A phenylalanine sits on a helix of Pseudomonas glutathione S-transferase, in a site where tyrosines, valines and leucines offer a largely nonpolar surface and glutamates add negative charge. This protein is our target, and the binder is a nanobody of 122 residues. Every structure and outcome here comes from prediction, and nothing has been measured.

Target sequence: MPGGLDQRLRALRLIGLGLVACEKSVQIYYERTLRPAHVQFEPWVERVEEQLAAAYSALERELEMQPLKTDGSIAQDGITLAVAWSFTNLVVPEQVEAGRFPRISEFTEYAEGLGVFVDTPIE

Starting nanobody: QVQLVESGGGLVQPGGSLRLSCAASGFGIFILGMGWYRQAPGKQRELVARFRNDDRIIYADSVKGRFTISGDNAKNTVYLQMNSLKPEDTAVYYCNAQVVFLEELGTLYNYWGQGTQVTVSS

Backbone model:
């Protein structure tokens, strides 16, 4: 199996997990902020919270096993991870209390220092 | 579509103060961060001050202690209080917003305002 295929499969896995984290974050956000309290469904929220935590736990494990480069570069998997982490911290920060996912947090600080985050295409 | 509207620029004497504001608007957006950049004639655009996604603030060394960035989340608005202005602060000041669209989660977009002129001279 070529090493290029393994790298592409890992990158897609990281992107997919990051997108799941974004999706679960917005699901919790909408239930808590846009839905009236008397119609919020706690069992569903608990399931979504478990799915969000599982996504970040899988991402944290992936970074533990094989860190993303912090050499001034960033690829799509790193961008998606950093955007997801930043988004969760914006909309539902209680879900990702400090220290729970330290490798993700550390990588996101690296990514936020890159010029690529300000050079993303605009219309 | 996202719009950023800056205001508050102008002509001021050295030692004076100005307050810039930038309001972001758009449908189905989440704003991850906002900040201010500036570009003097013949120079590259440079960071002045911005919010990071974790509520921390970054200032350029040249403005620390003189400029203060603040925000009003209810209005998607960021402010830059500029005190003790110097001639070298003369530039066009641009607002930047980092945006995620609800319909395209996981992608970061950067939006820039049209700029507001700040001129510091006697």
């Amino acid at each position: 199996m070529p090493g290029g295929l393994d790298q592409r499969l890992r990158a897609l896995r990281l992107i997919g997990l990051g997108l799941v984290a974004c999706e679960k974050s917005v699901q919790i956000y909408y239930e808590r902020t846009l839905r009236p309290a008397h119609v919020q469904f706690e069992p569903w929220v608990e399931r979504v919270e478990e799915q969000l935590a599982a996504a970040y736990s899988a991402l944290e494990r992936e970074l533990e096993m094989q860190p993303l480069k912090t050499d001034g570069s960033i690829a799509q998997d790193g961008i998606t991870l950093a955007v997801a982490w930043s988004f969760t911290n914006l909309v539902v920060p209680e879900q990702v209390e400090a220290g729970r996912f330290p490798r993700i947090s550390e990588f996101t600080e690296y990514a936020e220092g890159l010029g690529v985050f300000v050079d993303t295409p605009i219309e | 579509q996202v719009q950023l509207v800056e205001s508050g620029g102008g002509l001021v004497q050295p030692g004076g103060s100005l307050r810039l504001s930038c309001a972001a608007s758009g449908f189905g957006i989440f704003i991850l961060g906002m900040g201010w950049y500036r570009q003097a004639p013949g120079k590259q655009r440079e960071l002045v001050a911005r919010f990071r996604n974790d509520d921390r603030i970054i200032y350029a060394d040249s403005v620390k202690g003189r400029f203060t960035i603040s925000g009003d989340n209810a209005k998607n608005t960021v402010y830059l209080q500029m005190n003790s202005l110097k001639p070298e602060d003369t530039a066009v000041y641009y607002c930047n917003a980092q945006v995620v669209f609800l319909e395209e989660l996981g992608t970061l977009y950067n939006y820039w305002g049209q700029g507001t002129q700040v001129t510091v001279s006697s």

Numbering runs sequentially along each chain, without an antibody scheme. The phenylalanine is target F87, and the starting binder reaches it from two loops. F30 in CDR1 lies against target Y29, F87, L90 and V91, while L105 in CDR3 meets target C22, V26 and F87. In CDR2, binder R52 forms a salt bridge with target E112. Each variant is built on the current lead, the best design so far.

## Variant 1: G106S/L108T

It seems that G106S/L108T, placed in the starting design, is highly unfavorable to predicted binding. Both positions lie in CDR3, where G106 grazes target L19, C22, T80 and V83, and L108 rests on target F117. The mutations bring hydroxyl groups to a mostly nonpolar patch, which may be costly, but the variant has no reliable modelled pose in which to check this.

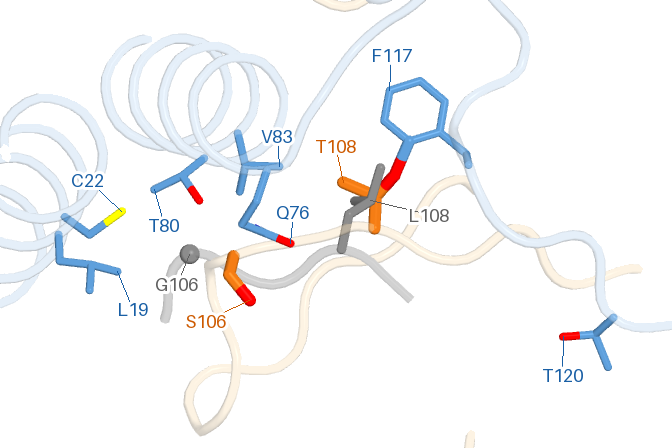
Binder G106S/L108T, with old side chains in gray, new ones in orange, and target residues including L19, C22, V83 and F117 in blue. In every panel, a dashed line is a polar contact in that particular model; the text follows the consensus of the predictions, so the two can differ.

## Variant 2: F30I/Y109S

With F30I/Y109S, binding to the target drops sharply, per the model. Binder F30 spans the patch around target F87, whereas Y109 in CDR3 has no stable target contact. Isoleucine lacks the broad face of an aromatic ring, so F30I is the likelier cause, although the mutations come together and the new complex cannot be placed with confidence.

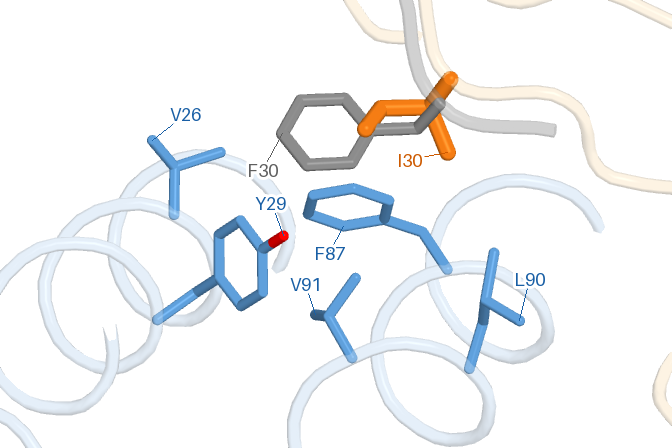
Binder F30I beside target V26, Y29, F87, L90 and V91.

## Variant 3: V100T/L102F

Carrying V100T/L102F, the modelled complex appears less stable than the current lead. In CDR3, L102 packs against target Y30, but the larger phenylalanine only skims it. Binder V100 brushes target V83, and threonine makes similarly faint contact with V83 and F87. A bigger side chain does not guarantee closer packing, since its shape must also fit.

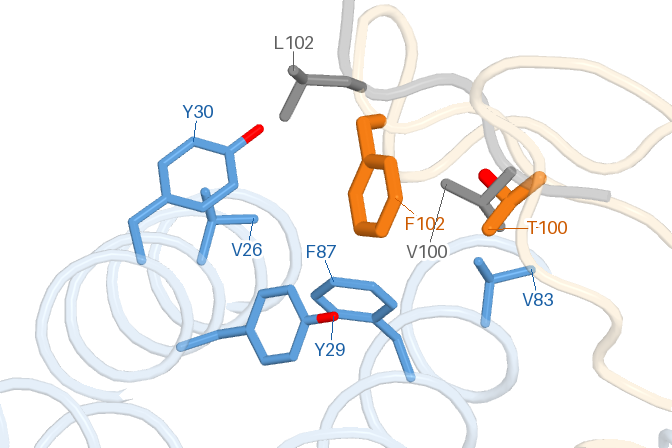
Binder V100T/L102F with target V26, Y29, Y30, V83 and F87.

## Variant 4: R52F/G106I

In the current lead, R52F/G106I seems unfavorable to predicted binding. Binder F52 still lies against target E112 but cannot form the salt bridge, and I106 packs against target L19, which glycine hardly reaches. The nanobody shifts, bringing its D54 onto target N89 and taking its L105 off target V26. The new packing apparently does not repay these losses.

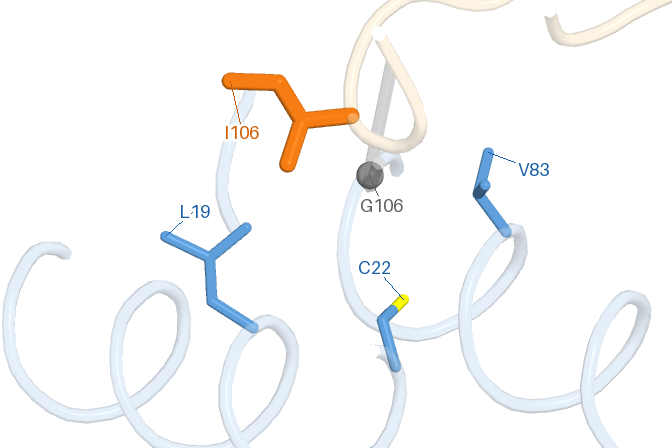
Binder G106I near target L19, C22 and V83.

## Variant 5: F30W/N110D

With F30W/N110D, computed binding falls steeply, and no dependable pose emerges. Tryptophan may be too bulky for the place binder F30 occupies. In CDR3, N110 hydrogen-bonds to the backbone of target F117 and leans on V118, and aspartate would replace its hydrogen-bond donor with a negative charge. Either mutation could be responsible.

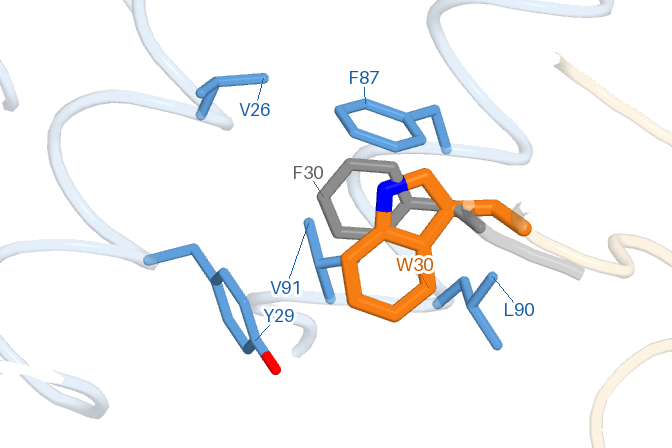
Binder F30W among target V26, Y29, F87, L90 and V91.

## Variant 6: D54N/L102I

Carrying D54N/L102I, the predicted complex appears more stable than the current lead. D54 in CDR2 holds a negative charge near target E112, whereas asparagine is neutral and lightly touches target N89. Binder I102 keeps the leucine's contact with target Y30 and adds V26. Target V118 also gains packing from binder framework residue Y37 and a hydrogen bond to its backbone from binder N110.

Relief of repulsion and a better nonpolar fit are both plausible, and the pair does not separate them. Both mutations are carried forward in the new lead.

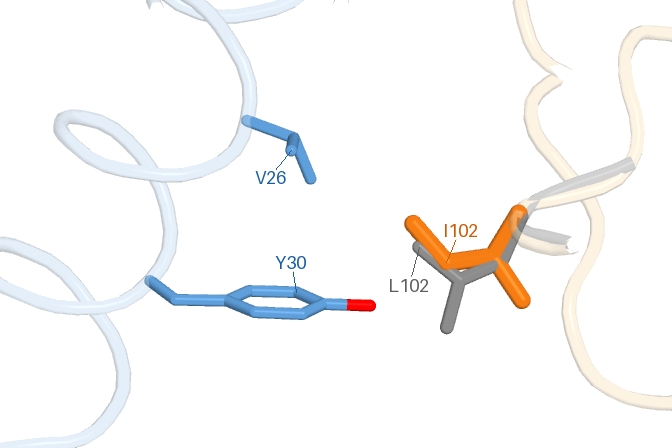
Binder L102I next to target V26 and Y30.

## Variant 7: G33A/I57T

It seems that G33A/I57T is inconsequential for predicted binding, so the lead stays. Neither position 33 in CDR1 nor 57 in CDR2 holds a lasting target contact, before or after. Elsewhere, binder N110 loses its hydrogen bonds to the target backbone and its packing on V118, while binder Y37 gains a hydrogen bond to the V118 backbone, perhaps in compensation.

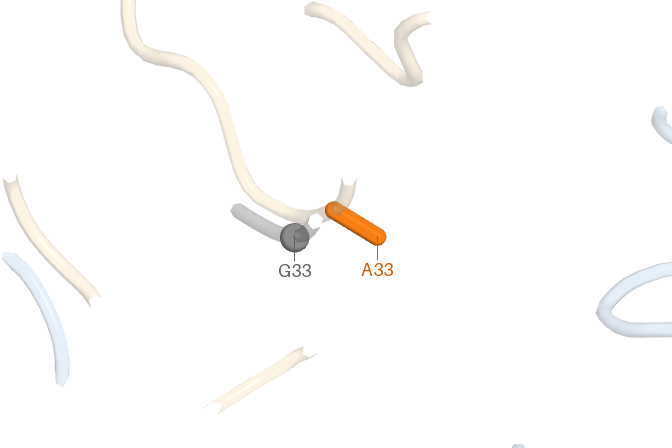
Binder G33A, with no target residue near enough to be drawn.

## Variant 8: R52K/N53I

With R52K/N53I, binding holds steady, per the model. In the lead, binder R52 packs and forms a salt bridge with target E112, and hydrogen-bonds to the backbone of target E109. Lysine here retains only the packing. Next door, the marginal contacts of binder N53 give way to I53 packing on target S86 and E112, with a backbone hydrogen bond to E112. Gain and loss may cancel, and neither mutation is kept.

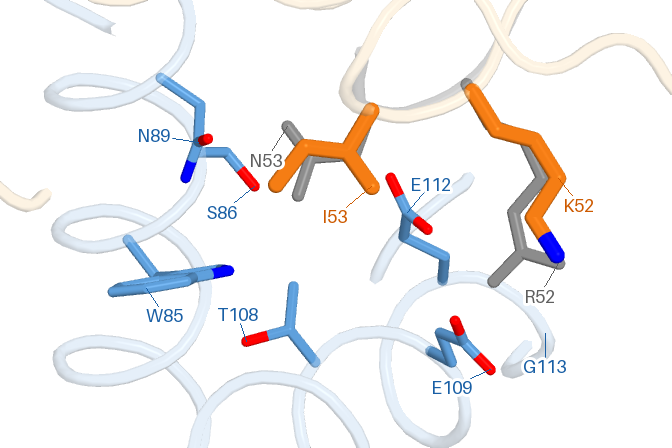
Binder R52K/N53I with target residues including S86, N89, E109 and E112.

## Variant 9: I31E/R52Y

Carrying I31E/R52Y, the computed complex appears far less stable than the current lead. I31 in CDR1 only grazes target L90, but binder R52 engages the target's acidic patch. Adding a carboxylate while removing an arginine makes the binder more negative, which probably suits this site poorly. The pose is too uncertain to show new contacts.

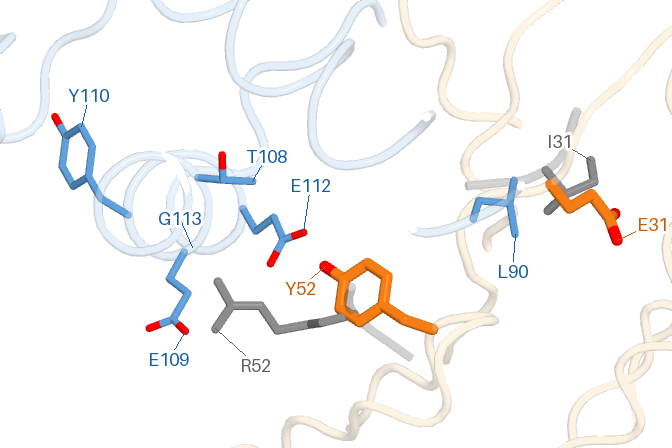
Binder I31E/R52Y with target residues including L90, E109 and E112.

## Variant 10: R52K/G106W

Placed in the current lead, R52K/G106W seems to make little difference to predicted binding. This time binder K52 keeps the salt bridge to target E112, and W106 covers target C22, E23, V26 and F87. Binder N53 also settles against target S86. However, binder L32, I102 and L105 lose their packing on target L90, Y30 and C22, respectively. The large ring may simply trade old contacts for new ones, and the lead is unchanged.

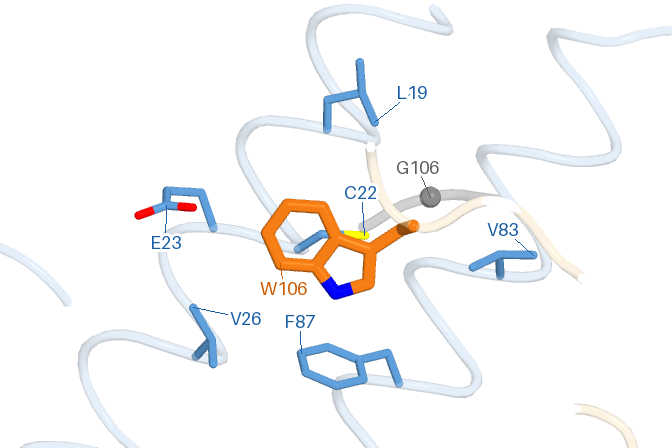
Binder G106W beside target L19, C22, E23, V26, V83 and F87.

## Variant 11: R52K/G106S

With R52K/G106S, modelled binding drops a long way. Binder K52 again keeps the salt bridge, S106 skims target L19, T80 and V83 much as glycine does, and binder I102 leaves target V26. These modest changes do not explain so large a loss. Since this variant differs from the previous one only at position 106, serine evidently fares much worse there than tryptophan, perhaps because of polarity rather than size.

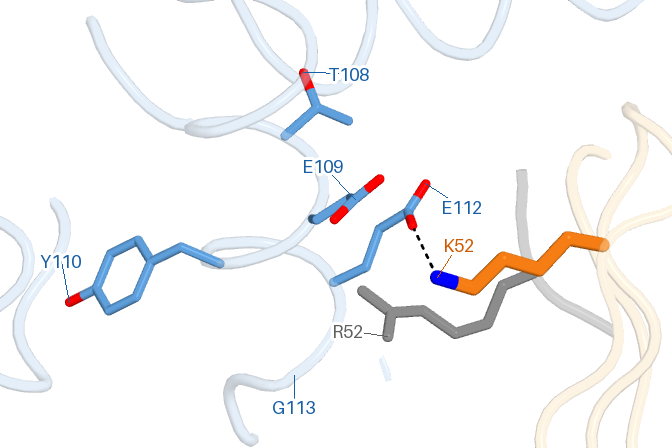
Binder R52K near target T108, E109, Y110, E112 and G113.

## Variant 12: N53I/N110F

Carrying N53I/N110F, the predicted complex appears less stable than the current lead. Binder I53 again lies against target S86 and E112. F110 spreads over target V116, F117, T120 and I122, but gives up the asparagine's hydrogen bonds to the target backbone, and binder framework residue W112 comes off target V118. Variant 7 loses the same hydrogen bonds without penalty, so the trouble may be losing them with no polar replacement.

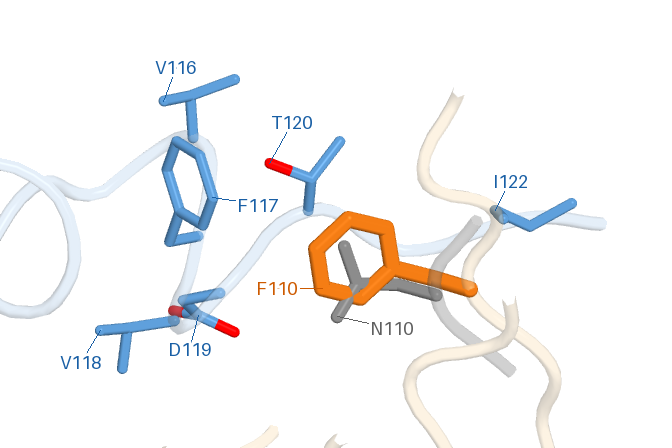
Binder N110F with target residues including V116, F117, V118, T120 and I122.

## Variant 13: R52Y/R56Y

It seems that R52Y/R56Y is unfavorable to computed binding. These CDR2 arginines form salt bridges with target E112 and E109, respectively, and the tyrosines keep the packing without the charge pairing. Binder L32 gains contact with target V83, while binder N110 loses its hydrogen bond to the V118 backbone. The missing positive charge is the simplest explanation.

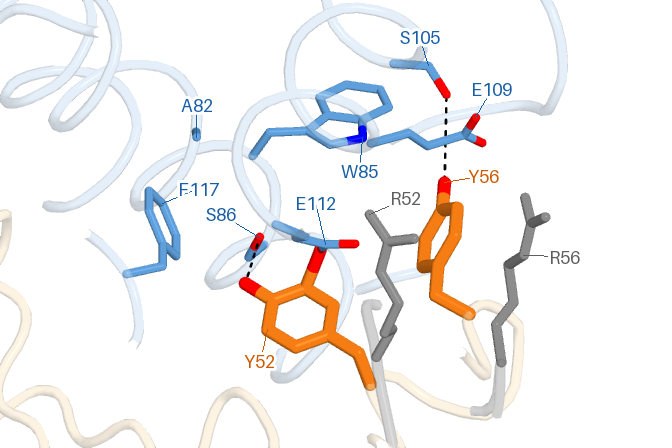
Binder R52Y/R56Y with target residues including W85, E109 and E112.

## Variant 14: F30I/N54T

With F30I/N54T, binding falls heavily, per the model, and the nanobody finds no trustworthy placement. Binder N54 has only a glancing contact with target N89 to lose, whereas F30 covers target Y29, F87, L90 and V91. F30I now accompanies a large loss with two different partners, which strengthens the inference that the ring matters.

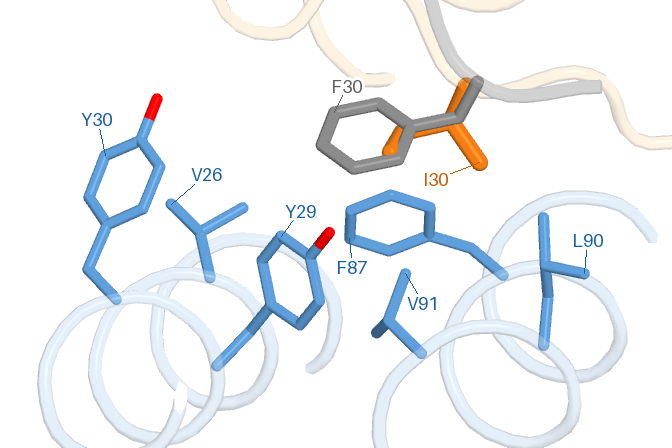
Binder F30I with target V26, Y29, Y30, F87, L90 and V91.

## Variant 15: I31V/L108P

Carrying I31V/L108P, the modelled complex appears more stable than the current lead. Binder V31 grazes target L90 just as isoleucine does. P108 keeps the leucine's contact with target F117 and adds I79 and V83, and binder V100 now packs against target F87. The gain comes despite binder L32 and I102 losing their packing on target L90 and V26, and binder Q98 losing a hydrogen bond to the F117 backbone.

Proline offers a compact nonpolar ring and restricts the backbone, so it may seat CDR3 better, though a contribution from V31 cannot be excluded. Both mutations are carried forward.

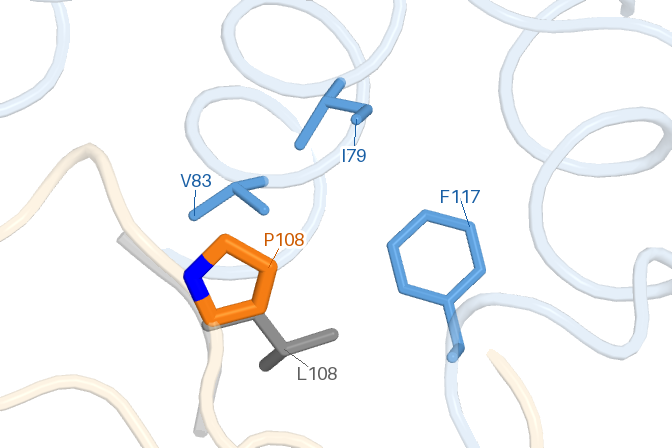
Binder L108P beside target I79, V83 and F117.

## Variant 16: L32I/Y109R

In the current lead, L32I/Y109R seems strongly unfavorable to predicted binding. L32 in CDR1 rests on target S86 and F87, but isoleucine keeps only S86. Binder position 109 has no steady contact with either side chain. The nanobody moves, losing the N53 backbone hydrogen bond to target E112, the R56 salt bridge to target E109 and the V100 packing on target F87. Altered branching at 32 or the new charge at 109 could drive this shift.

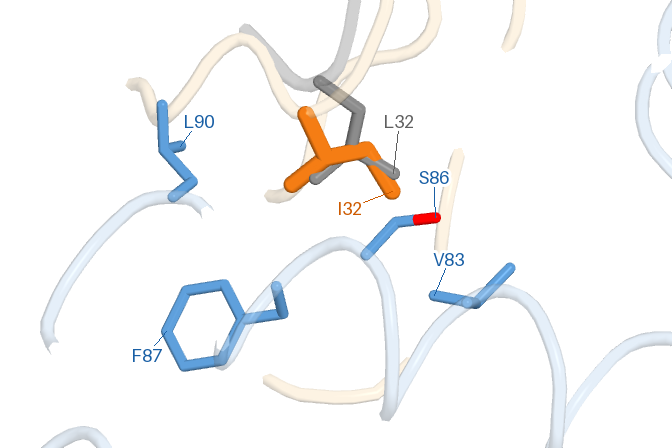
Binder L32I near target V83, S86, F87 and L90.

## Variant 17: R56K/I102V

With R56K/I102V, computed binding stays about level. Binder K56 preserves the salt bridge to target E109, suggesting that either positive side chain can serve. The shorter V102 only just reaches target Y30, while binder N54 gains a hydrogen bond to target N89 that may offset the looser packing. Neither mutation is kept.

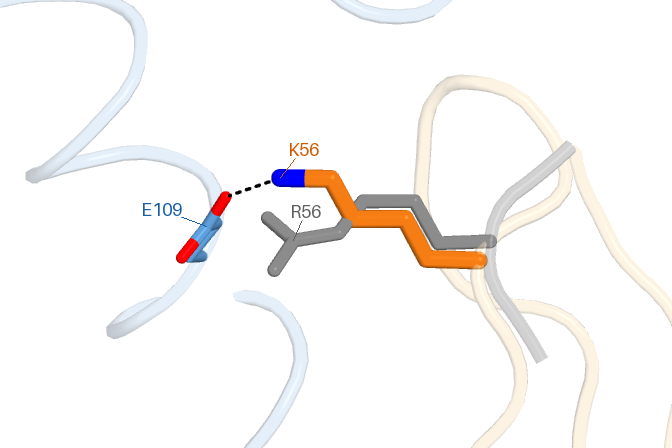
Binder R56K next to target E109.

## The resulting design

The best design overall is variant 15, which carries I31V/D54N/L102I/L108P relative to the start. It is predicted to bind far better than the starting nanobody, with moderate confidence in the modelled interface.

Final nanobody: QVQLVESGGGLVQPGGSLRLSCAASGFGIFVLGMGWYRQAPGKQRELVARFRNNDRIIYADSVKGRFTISGDNAKNTVYLQMNSLKPEDTAVYYCNAQVVFIEELGTPYNYWGQGTQVTVSS

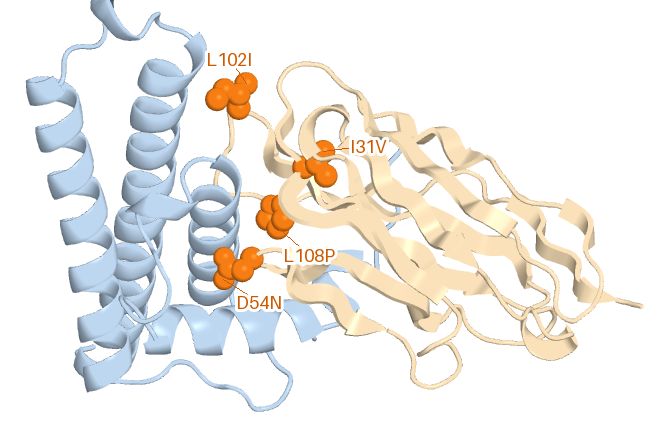
The whole final complex, with the target in pale blue, the binder in pale orange and the side chains of I31V/D54N/L102I/L108P as orange spheres.

## What this target wants

The predictions favor a nonpolar cluster around target F87, formed by binder F30, L32, V100 and L105. Phenylalanine appears preferred at 30, and a medium aliphatic side chain such as isoleucine at 102 suits target Y30. Proline at binder 108 fits against target I79, V83 and F117, with binder N110 and Y37 covering F117 and V118. Opposite target E109 and E112, the predictions favor arginine or lysine at binder 52 and 56, and a neutral residue such as asparagine at 54.

Because the mutations come in pairs, what to avoid remains an inference. The predictions disfavor binders with isoleucine or tryptophan at 30, aromatic residues in place of the CDR2 arginines, serine at 106, or aspartate or phenylalanine at 110. They also give reason for caution about replacing binder L32 or Y109, and about adding hydroxyl groups where CDR3 faces the target's nonpolar surface.